# Shaping a minibinder against barstar

A phenylalanine sits on a strand near the N-terminus of Streptomyces barstar, the barnase inhibitor that served as the target here. The starting design, a 66-residue minibinder of two helices joined by a loop, nestled against this ring with its loop and second helix.

Target sequence: MAVFYDYFSAPDDRAAASAFAEGPEDAGFDTVCVKAIDPAVLLSQAVALLVREPFSRVIEYPRFCDLVTSPEAENICVLTLPDEMRDALAAAPCERLAEICIPWAQAEEFHGATDPGSLADFLNELAAVAGRARPLAHRLYCRVLV

Starting binder: DKELKKLFEKFKQAYKKHNPIYDYGNLILTSEEYEKELEENEEEKEEARWIIDFYKAKYEYKKAKQ

The two are predicted to dock like this:
């Protein structure tokens, strides 16, 4: 059983919400599709390591995982991600992303099911999306499909 | 924000209690892998609704705080 997380950039919340039904890749947005990496409890820990702040500060960033789609939907939602997160990912050197994946892979929520190399592959792809988004003033979002 | 932190701590505990819904394989999915995984999931009832429920609960909390 898999939970699907589509990380993508879009110009605004309305555009991002339009990816609800078909998914952002099919809707033509710049997208990374992953399994199991939840933005609220897992990506947030990577960002905390990256910016050297506690997890408790990252979850208080404006736009941290806010619904842009109906709260009545039972198995799909589209969430905002903070601009601070976009900016940190876009600015990080590839060596720094690889470095934080060592402690990140130790997060209890992974249940030991992943490794730093696989996590670095994901962060490098997401950082590329963030890097393309920032000069366009596009924001990051995540679609969750359960 | 004490209430927000409590919501996240509850979600983290649920996430630790439930084994991640992830088979050993590629984390990043190509379009072909995504479609294949969706096809395989159709035969199963999704037991991951608690994840959507968290984001809904967070939404309701923030709405009540306005």

All structures and outcomes described here were predicted by computer, and none was measured. Each variant was built from the best design so far, called the parent sequence. Substitutions are always in the binder, and the residues they touch are the target's.

Variant 1 combined Y15F, S31A, L38R and K58Q. On helix 1, Y15 lay against target D38, V41, L42 and E109 and hydrogen-bonded to the A36 backbone. On helix 2, S31 grazed E25, L38 touched F4, and K58 bonded to D66 and the F64 and C65 backbones. Predicted affinity was retained, and the parent sequence stayed. F15 kept most of the packing without the A36 bond, R38 reached L145, and Q58 gave up the salt bridge. Neither the hydroxyl nor that charge pair seemed essential.

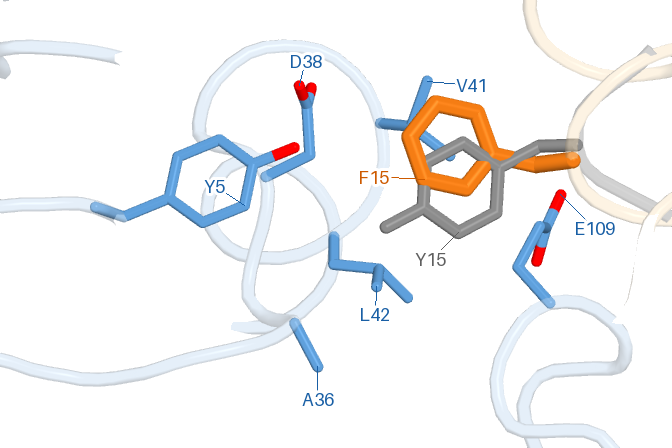
Y15F beside target A36, D38, V41 and E109, with the old side chain gray, the new one orange and target residues blue. Here and below, any dashes link polar atoms that lie close in one sampled model; a bond that most other predictions lack is treated as absent in the text.

Variant 2 carried H18A, I21Y, Y34K and A48Q. The H18 backbone bonded to target H111, I21 touched M1, and A48 touched V146. Y34, on helix 2, leaned on F4 and C33 and hydrogen-bonded to D6 and R143. Relative to the parent sequence, these substitutions did not appreciably alter the modelled association. K34 paired with D6 but sat near the positive R143, so attraction and repulsion may have cancelled.

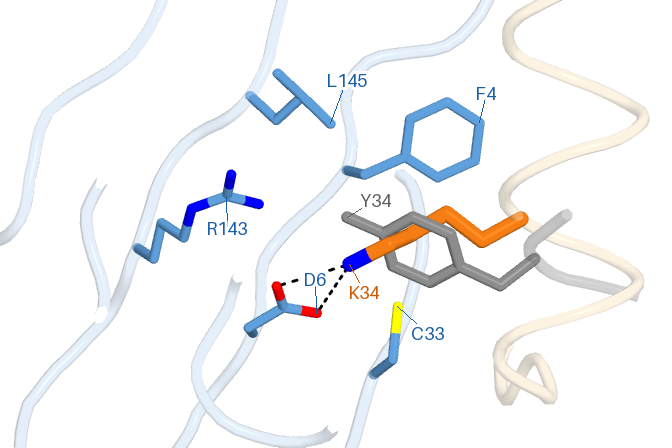
Y34K among target F4, D6, C33 and R143.

Variant 3, E44D, shortened a helix 2 acid resting on target M1. It yielded a binder predicted to be equivalent to the parent sequence. D44 still reached M1, suggesting that the extra length added little.

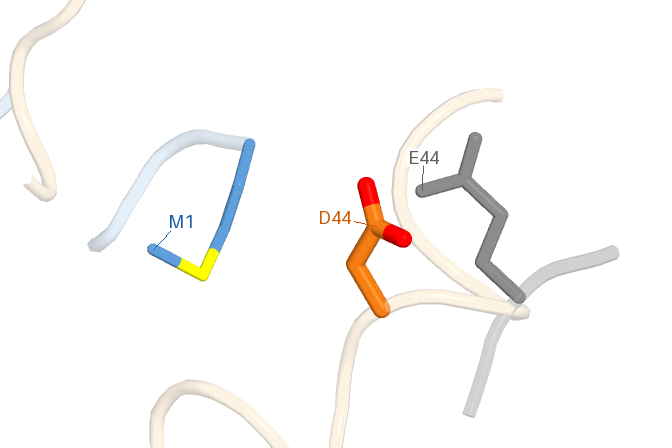
E44D beside target M1, with the old binder laid onto the new pose.

Variant 4 brought together Y15W, L38I, E47V and Y55M. Y15 lay by target V41, L38 by F4 and E47 by M1. Y55, on helix 2, hydrogen-bonded to D38 and nestled among A40, C65, C77 and L79. In predicted binding, the advantage went to the parent sequence by a wide margin. The variant could not be placed reliably on the target, so its contacts offer no explanation.

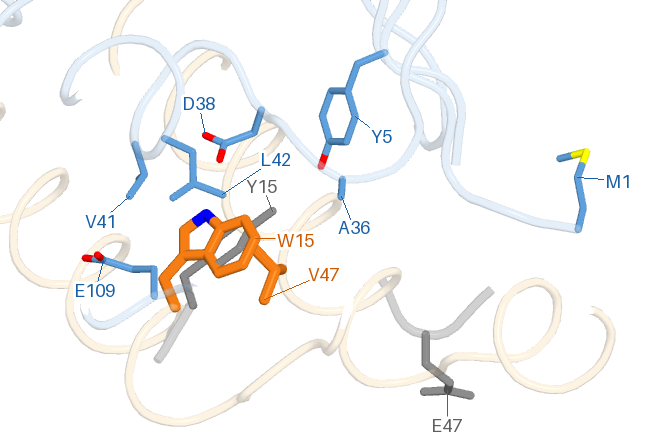
Y15W and E47V with target M1, D38, V41 and E109.

Variant 5 made N19S, I21N, Y22F and R49L. Where helix 1 meets the loop, N19 grazed target H111, I21 rested on M1, and Y22 brushed M1 and A113. R49, on helix 2, formed a salt bridge with E74. Predicted affinity improved, and all four substitutions were carried forward. S19 hydrogen-bonded to H111 and the E109 backbone, F22 settled against M1, V3 and A36, and binder N21 and D23 both paired with the M1 backbone. L49 touched E74 and N75. A better-anchored loop plausibly outweighed the lost salt bridge, though no substitution was tested alone.

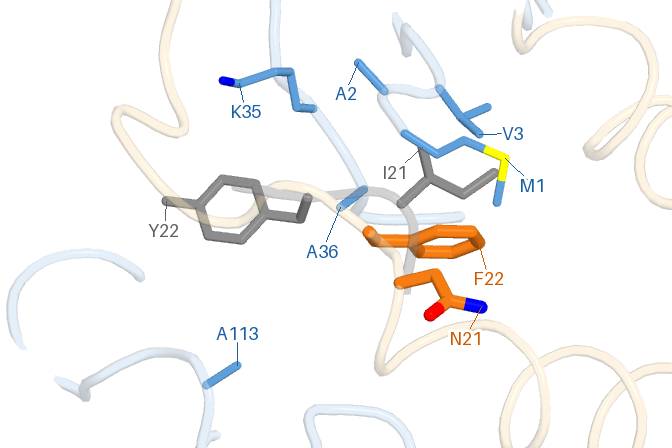
Y22F and I21N near target M1, V3, K35 and A36.

Variant 6, S31K, replaced a serine at the start of helix 2 that now hydrogen-bonded to target E25. Relative to the new parent sequence, it left the computed association about the same. K31 formed a salt bridge with D26, apparently an even trade of polar contacts.

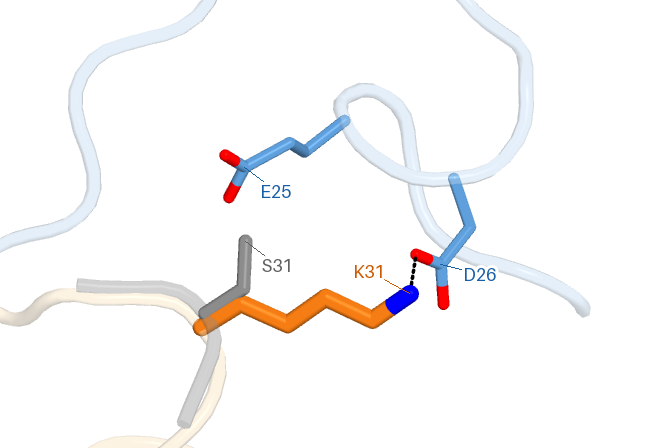
S31K beside target E25 and D26.

Variant 7 revisited E44D, with E44 now bonded to the backbone of target M1 as well as resting against it. The result was a binder expected to match the parent sequence. D44 kept only the packing, so the hydrogen bond was probably worth little.

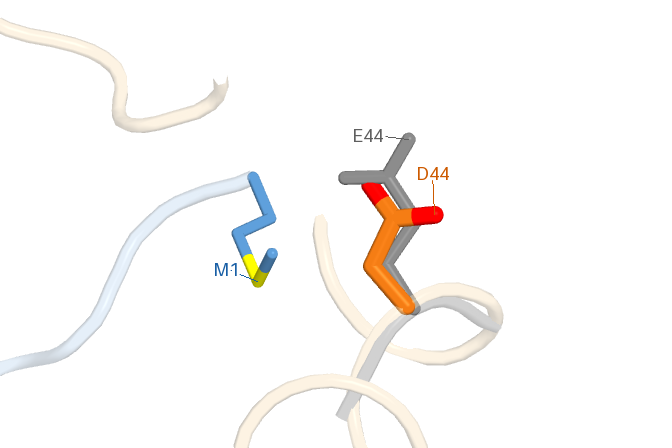
E44D next to target M1.

Variant 8 combined Y15N, L27Q, L29M and K58M. Y15 covered target V41 and L42, and K58 paired with D66. In the loop, L27 and L29 made backbone hydrogen bonds to K35 and C33 of a target strand. Predicted binding favored the parent sequence. N15 bonded to H111 but lost D38, V41 and L42, while Q27 and M58 kept only glancing contact. M29 preserved the leucine's contacts, so the cost more likely arose at the other positions.

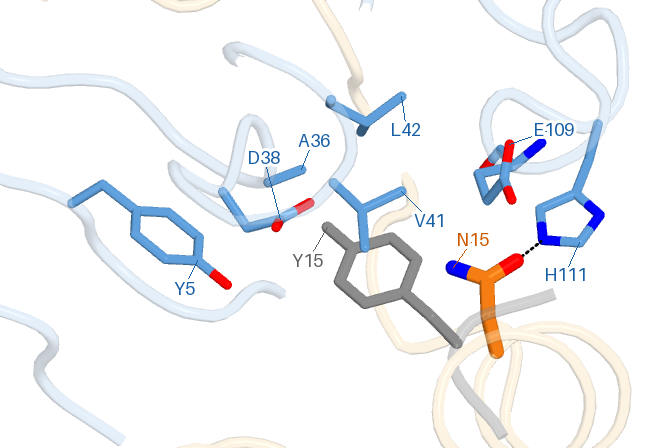
Y15N with target D38, V41, L42, E109 and H111.

Variant 9, Y34E, replaced a ring that touched target F4, C33 and L145 and hydrogen-bonded to R143. Computed affinity improved over the parent sequence, and the substitution was kept. E34 stayed against F4 and formed a salt bridge with R143. That pairing seemingly outweighed both the lost packing and the nearby negative charge of D6.

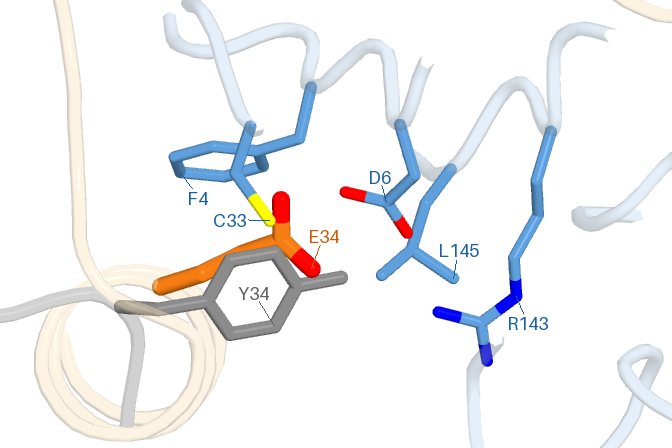
Y34E among target F4, D6, C33, R143 and L145.

Variant 10 carried F8M, L27M, E47R and Y55A. On helix 1, F8 lay against target A40, F55 and I59. L27 held the strand at V34 and K35, E47 touched M1, and Y55 filled the space by C65, C77 and L79. Relative to the parent sequence, the set greatly weakened the predicted association. The binder shifted: M8 kept only I59, M27 lost steady contact, and A55 scarcely reached the target. A new salt bridge from R47 to D38 apparently could not replace the lost hydrophobic packing.

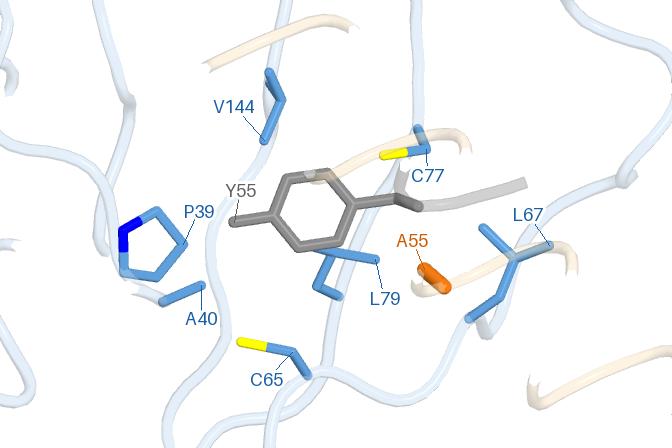
Y55A with target A40, C65, C77 and L79.

Variant 11 made Y15A, D23V, L29W and T30D. Y15 covered target V41 and L42. In the loop, D23 bonded to M1 and K35, L29 paired with the C33 backbone, and T30 grazed E25. These changes yielded a far looser binder in the prediction. A15 lost most of the ring's packing, V23 lost the aspartate's bonds, and W29 touched the strand without backbone pairing. Loosening helix 1 and the loop together was the likely cause.

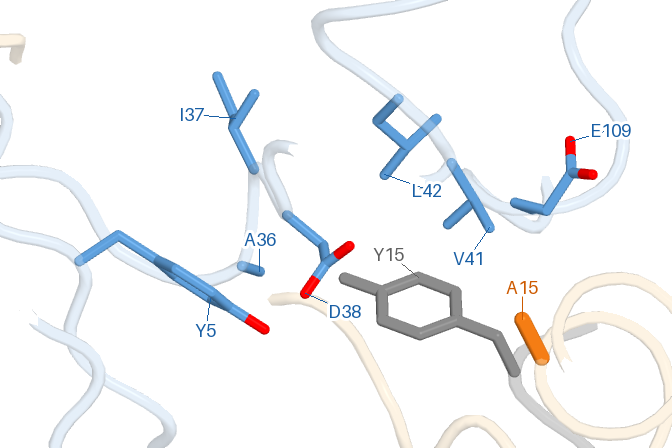
Y15A with target A36, D38, V41, L42 and E109.

Variant 12, L38F, changed a helix 2 leucine lying against target F4 and L145. In modelled binding, the parent sequence held a large advantage. F38 touched A2, V3, F4 and K35, while the binder's loop lost contacts with target M1, V3 and V34. The rigid ring may have crowded the loop in a way that the flexible arginine of variant 1 did not.

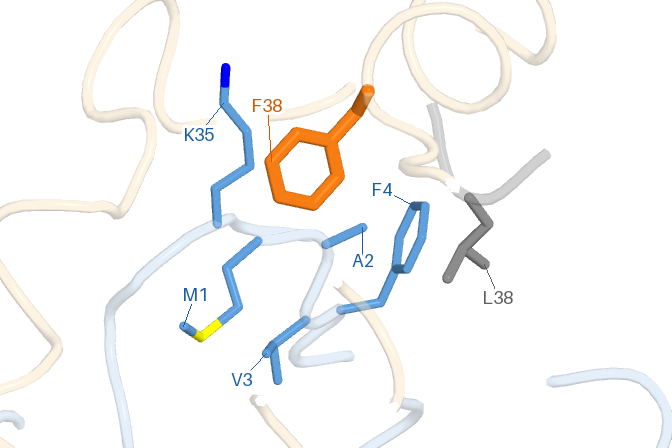
L38F near target A2, V3, F4 and K35, with the old binder laid onto the new pose.

Variant 13, P20K, replaced a proline near the end of helix 1 that rested on target H111. Predicted affinity was retained. K20 kept that contact and added a backbone hydrogen bond to H111, a gain perhaps offset by packing lost elsewhere.

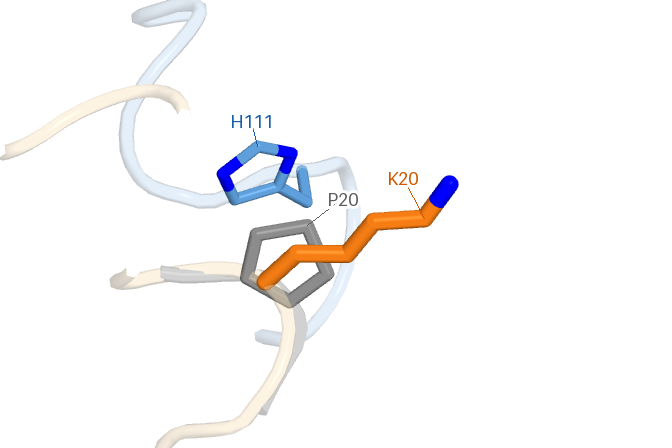
P20K beside target H111.

Variant 14 combined F8K, L27A, E37I and Y59D. F8 touched target A40, F55 and I59, and L27 touched V34, K35 and S118. On helix 2, E37 paired with K35 and Y59 covered L67 and P71. Relative to the parent sequence, the computed association weakened sharply. K8 lost A40 and F55, A27 let go of the strand, I37 lacked the salt bridge, and D59 lost P71. Putting charges on hydrophobic patches probably compounded the weaker hold on K35.

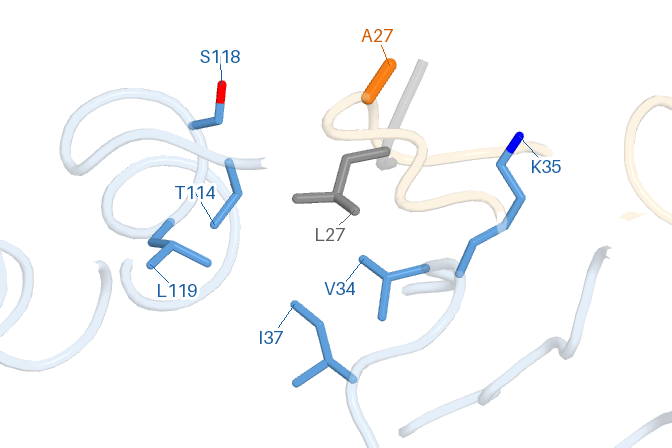
L27A with target V34, K35 and S118.

Variant 15 carried Y15F, Y24F, L38R and I52V. Y15 bonded to target A36, the loop's Y24 touched A36 and A113, and L38 touched F4 and L145. On helix 2, I52 sat among N75, I76, V144 and V146. The resulting binder was predicted to be on a par with the parent sequence. Both new rings kept their packing, R38 bonded to the V146 backbone, and V52 met E74, N75 and C77. As in variant 1, the ring at position 15 seemed to matter more than its hydroxyl.

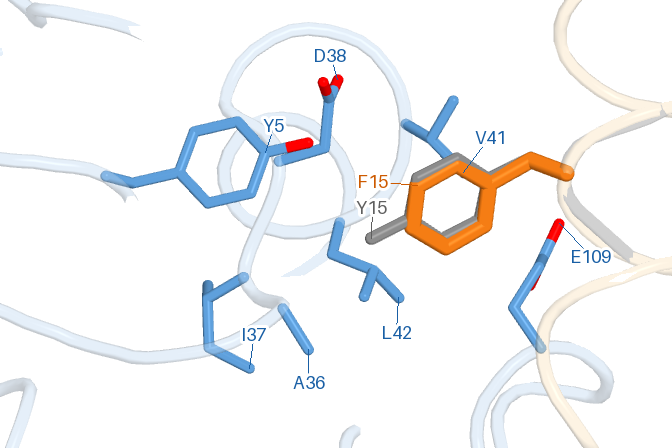
Y15F among target A36, D38, V41, L42 and E109.

Variant 16 made F8L, Y15V, Y59I and K62S. The three rings had covered the target around F55, V41 and P71, respectively, and K62 had paired with D66. Predicted binding strongly favored the parent sequence. L8 kept only I59, V15 only E109 and binder I59 only L67, while S62 lost the salt bridge. The smaller side chains, though hydrophobic, probably could not span the same surfaces.

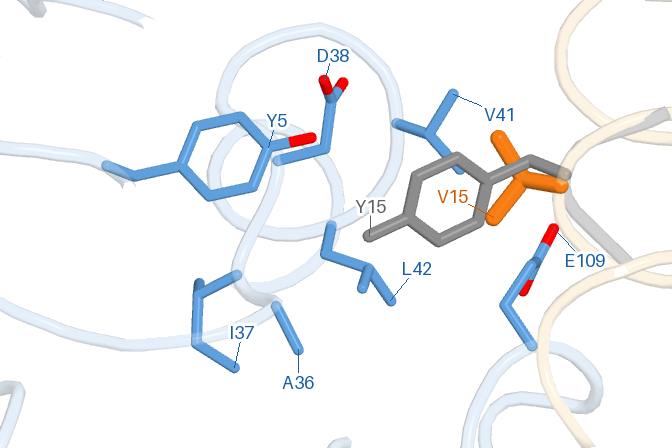
Y15V with target D38, V41, L42 and E109.

Variant 17, K45R, changed a helix 2 lysine that brushed target N75 and V146. Expected affinity stayed level with the parent sequence. R45 lay against both and bonded to the V146 backbone, but these contacts at the chain's end seemingly added little.

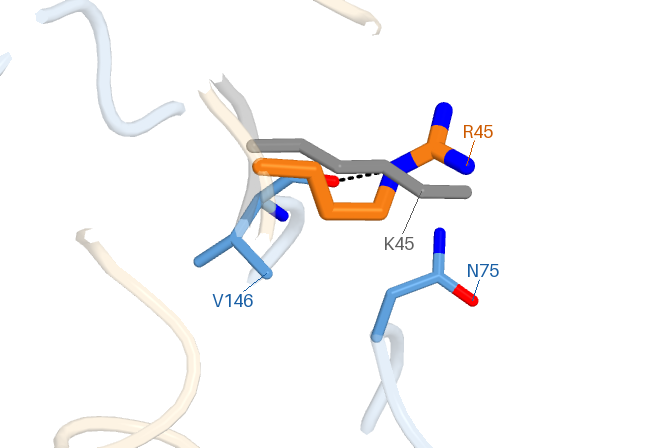
K45R beside target N75 and V146.

Variant 18 combined F8A, D23F, E34D and I52L. F8 lay by target F55 and I59, D23 bonded to M1 and K35, E34 paired with R143, and I52 touched V144 and V146. Relative to the parent sequence, the modelled association became much weaker. A8, F23 and D34 all but disengaged, whereas L52 kept most of its neighbors. The first three substitutions are therefore the likelier culprits, though their shares cannot be separated.

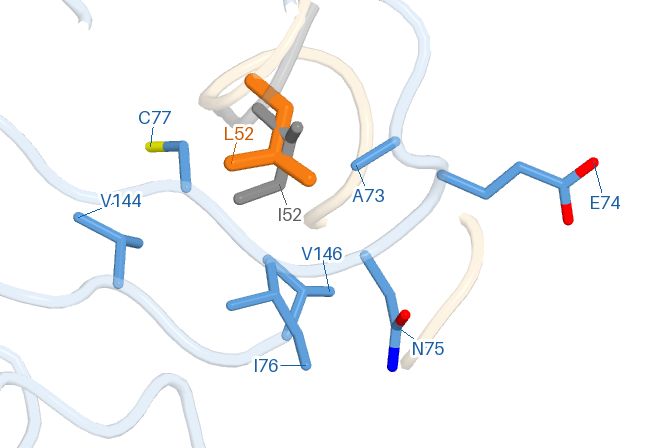
I52L among target N75, I76, C77, V144 and V146.

Variant 19, E34H, replaced the glutamate that rested on target F4 and paired with R143. It yielded a binder predicted to be looser than the parent sequence. H34 touched F4 and C33 but made no salt bridge, supporting the idea that the charge pair mattered.

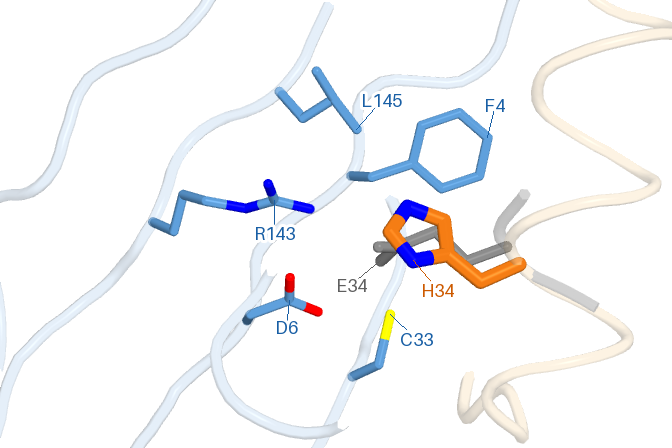
E34H among target F4, D6, C33 and R143.

The best design overall was variant 9, which carried N19S, I21N, Y22F, Y34E and R49L and was predicted to bind far better than the starting design.

Final binder: DKELKKLFEKFKQAYKKHSPNFDYGNLILTSEEEEKELEENEEEKEEALWIIDFYKAKYEYKKAKQ

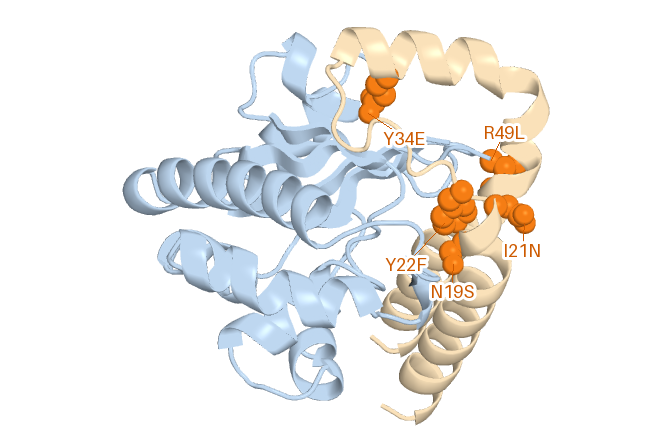
The final complex, with the target pale blue, the binder pale orange and the side chains that differ from the start as orange spheres.

For this target, the predictions favored aromatic rings on both helices: binder F8 against target F55 and I59, tyrosine or phenylalanine at position 15 over V41 and L42, Y55 by D38, C77 and L79, and Y59 on L67 and P71. They also favored a closely held loop and its approach, with binder S19 bonded to target H111, N21 and D23 paired with M1, F22 against V3, and L27 and L29 along the strand from C33 to K35. These preferences were inferred from grouped substitutions.

The cleanest lessons came from single substitutions around target F4. Binder position 34 did best with glutamate, an acid long enough to reach target R143, and position 38 did much better with leucine than with phenylalanine. Modest changes at binder positions 20, 31, 44 and 45 made little predicted difference. The predictions argued against shrinking or charging the aromatic anchors, breaking the loop's backbone pairing, or placing a bulky ring at position 38.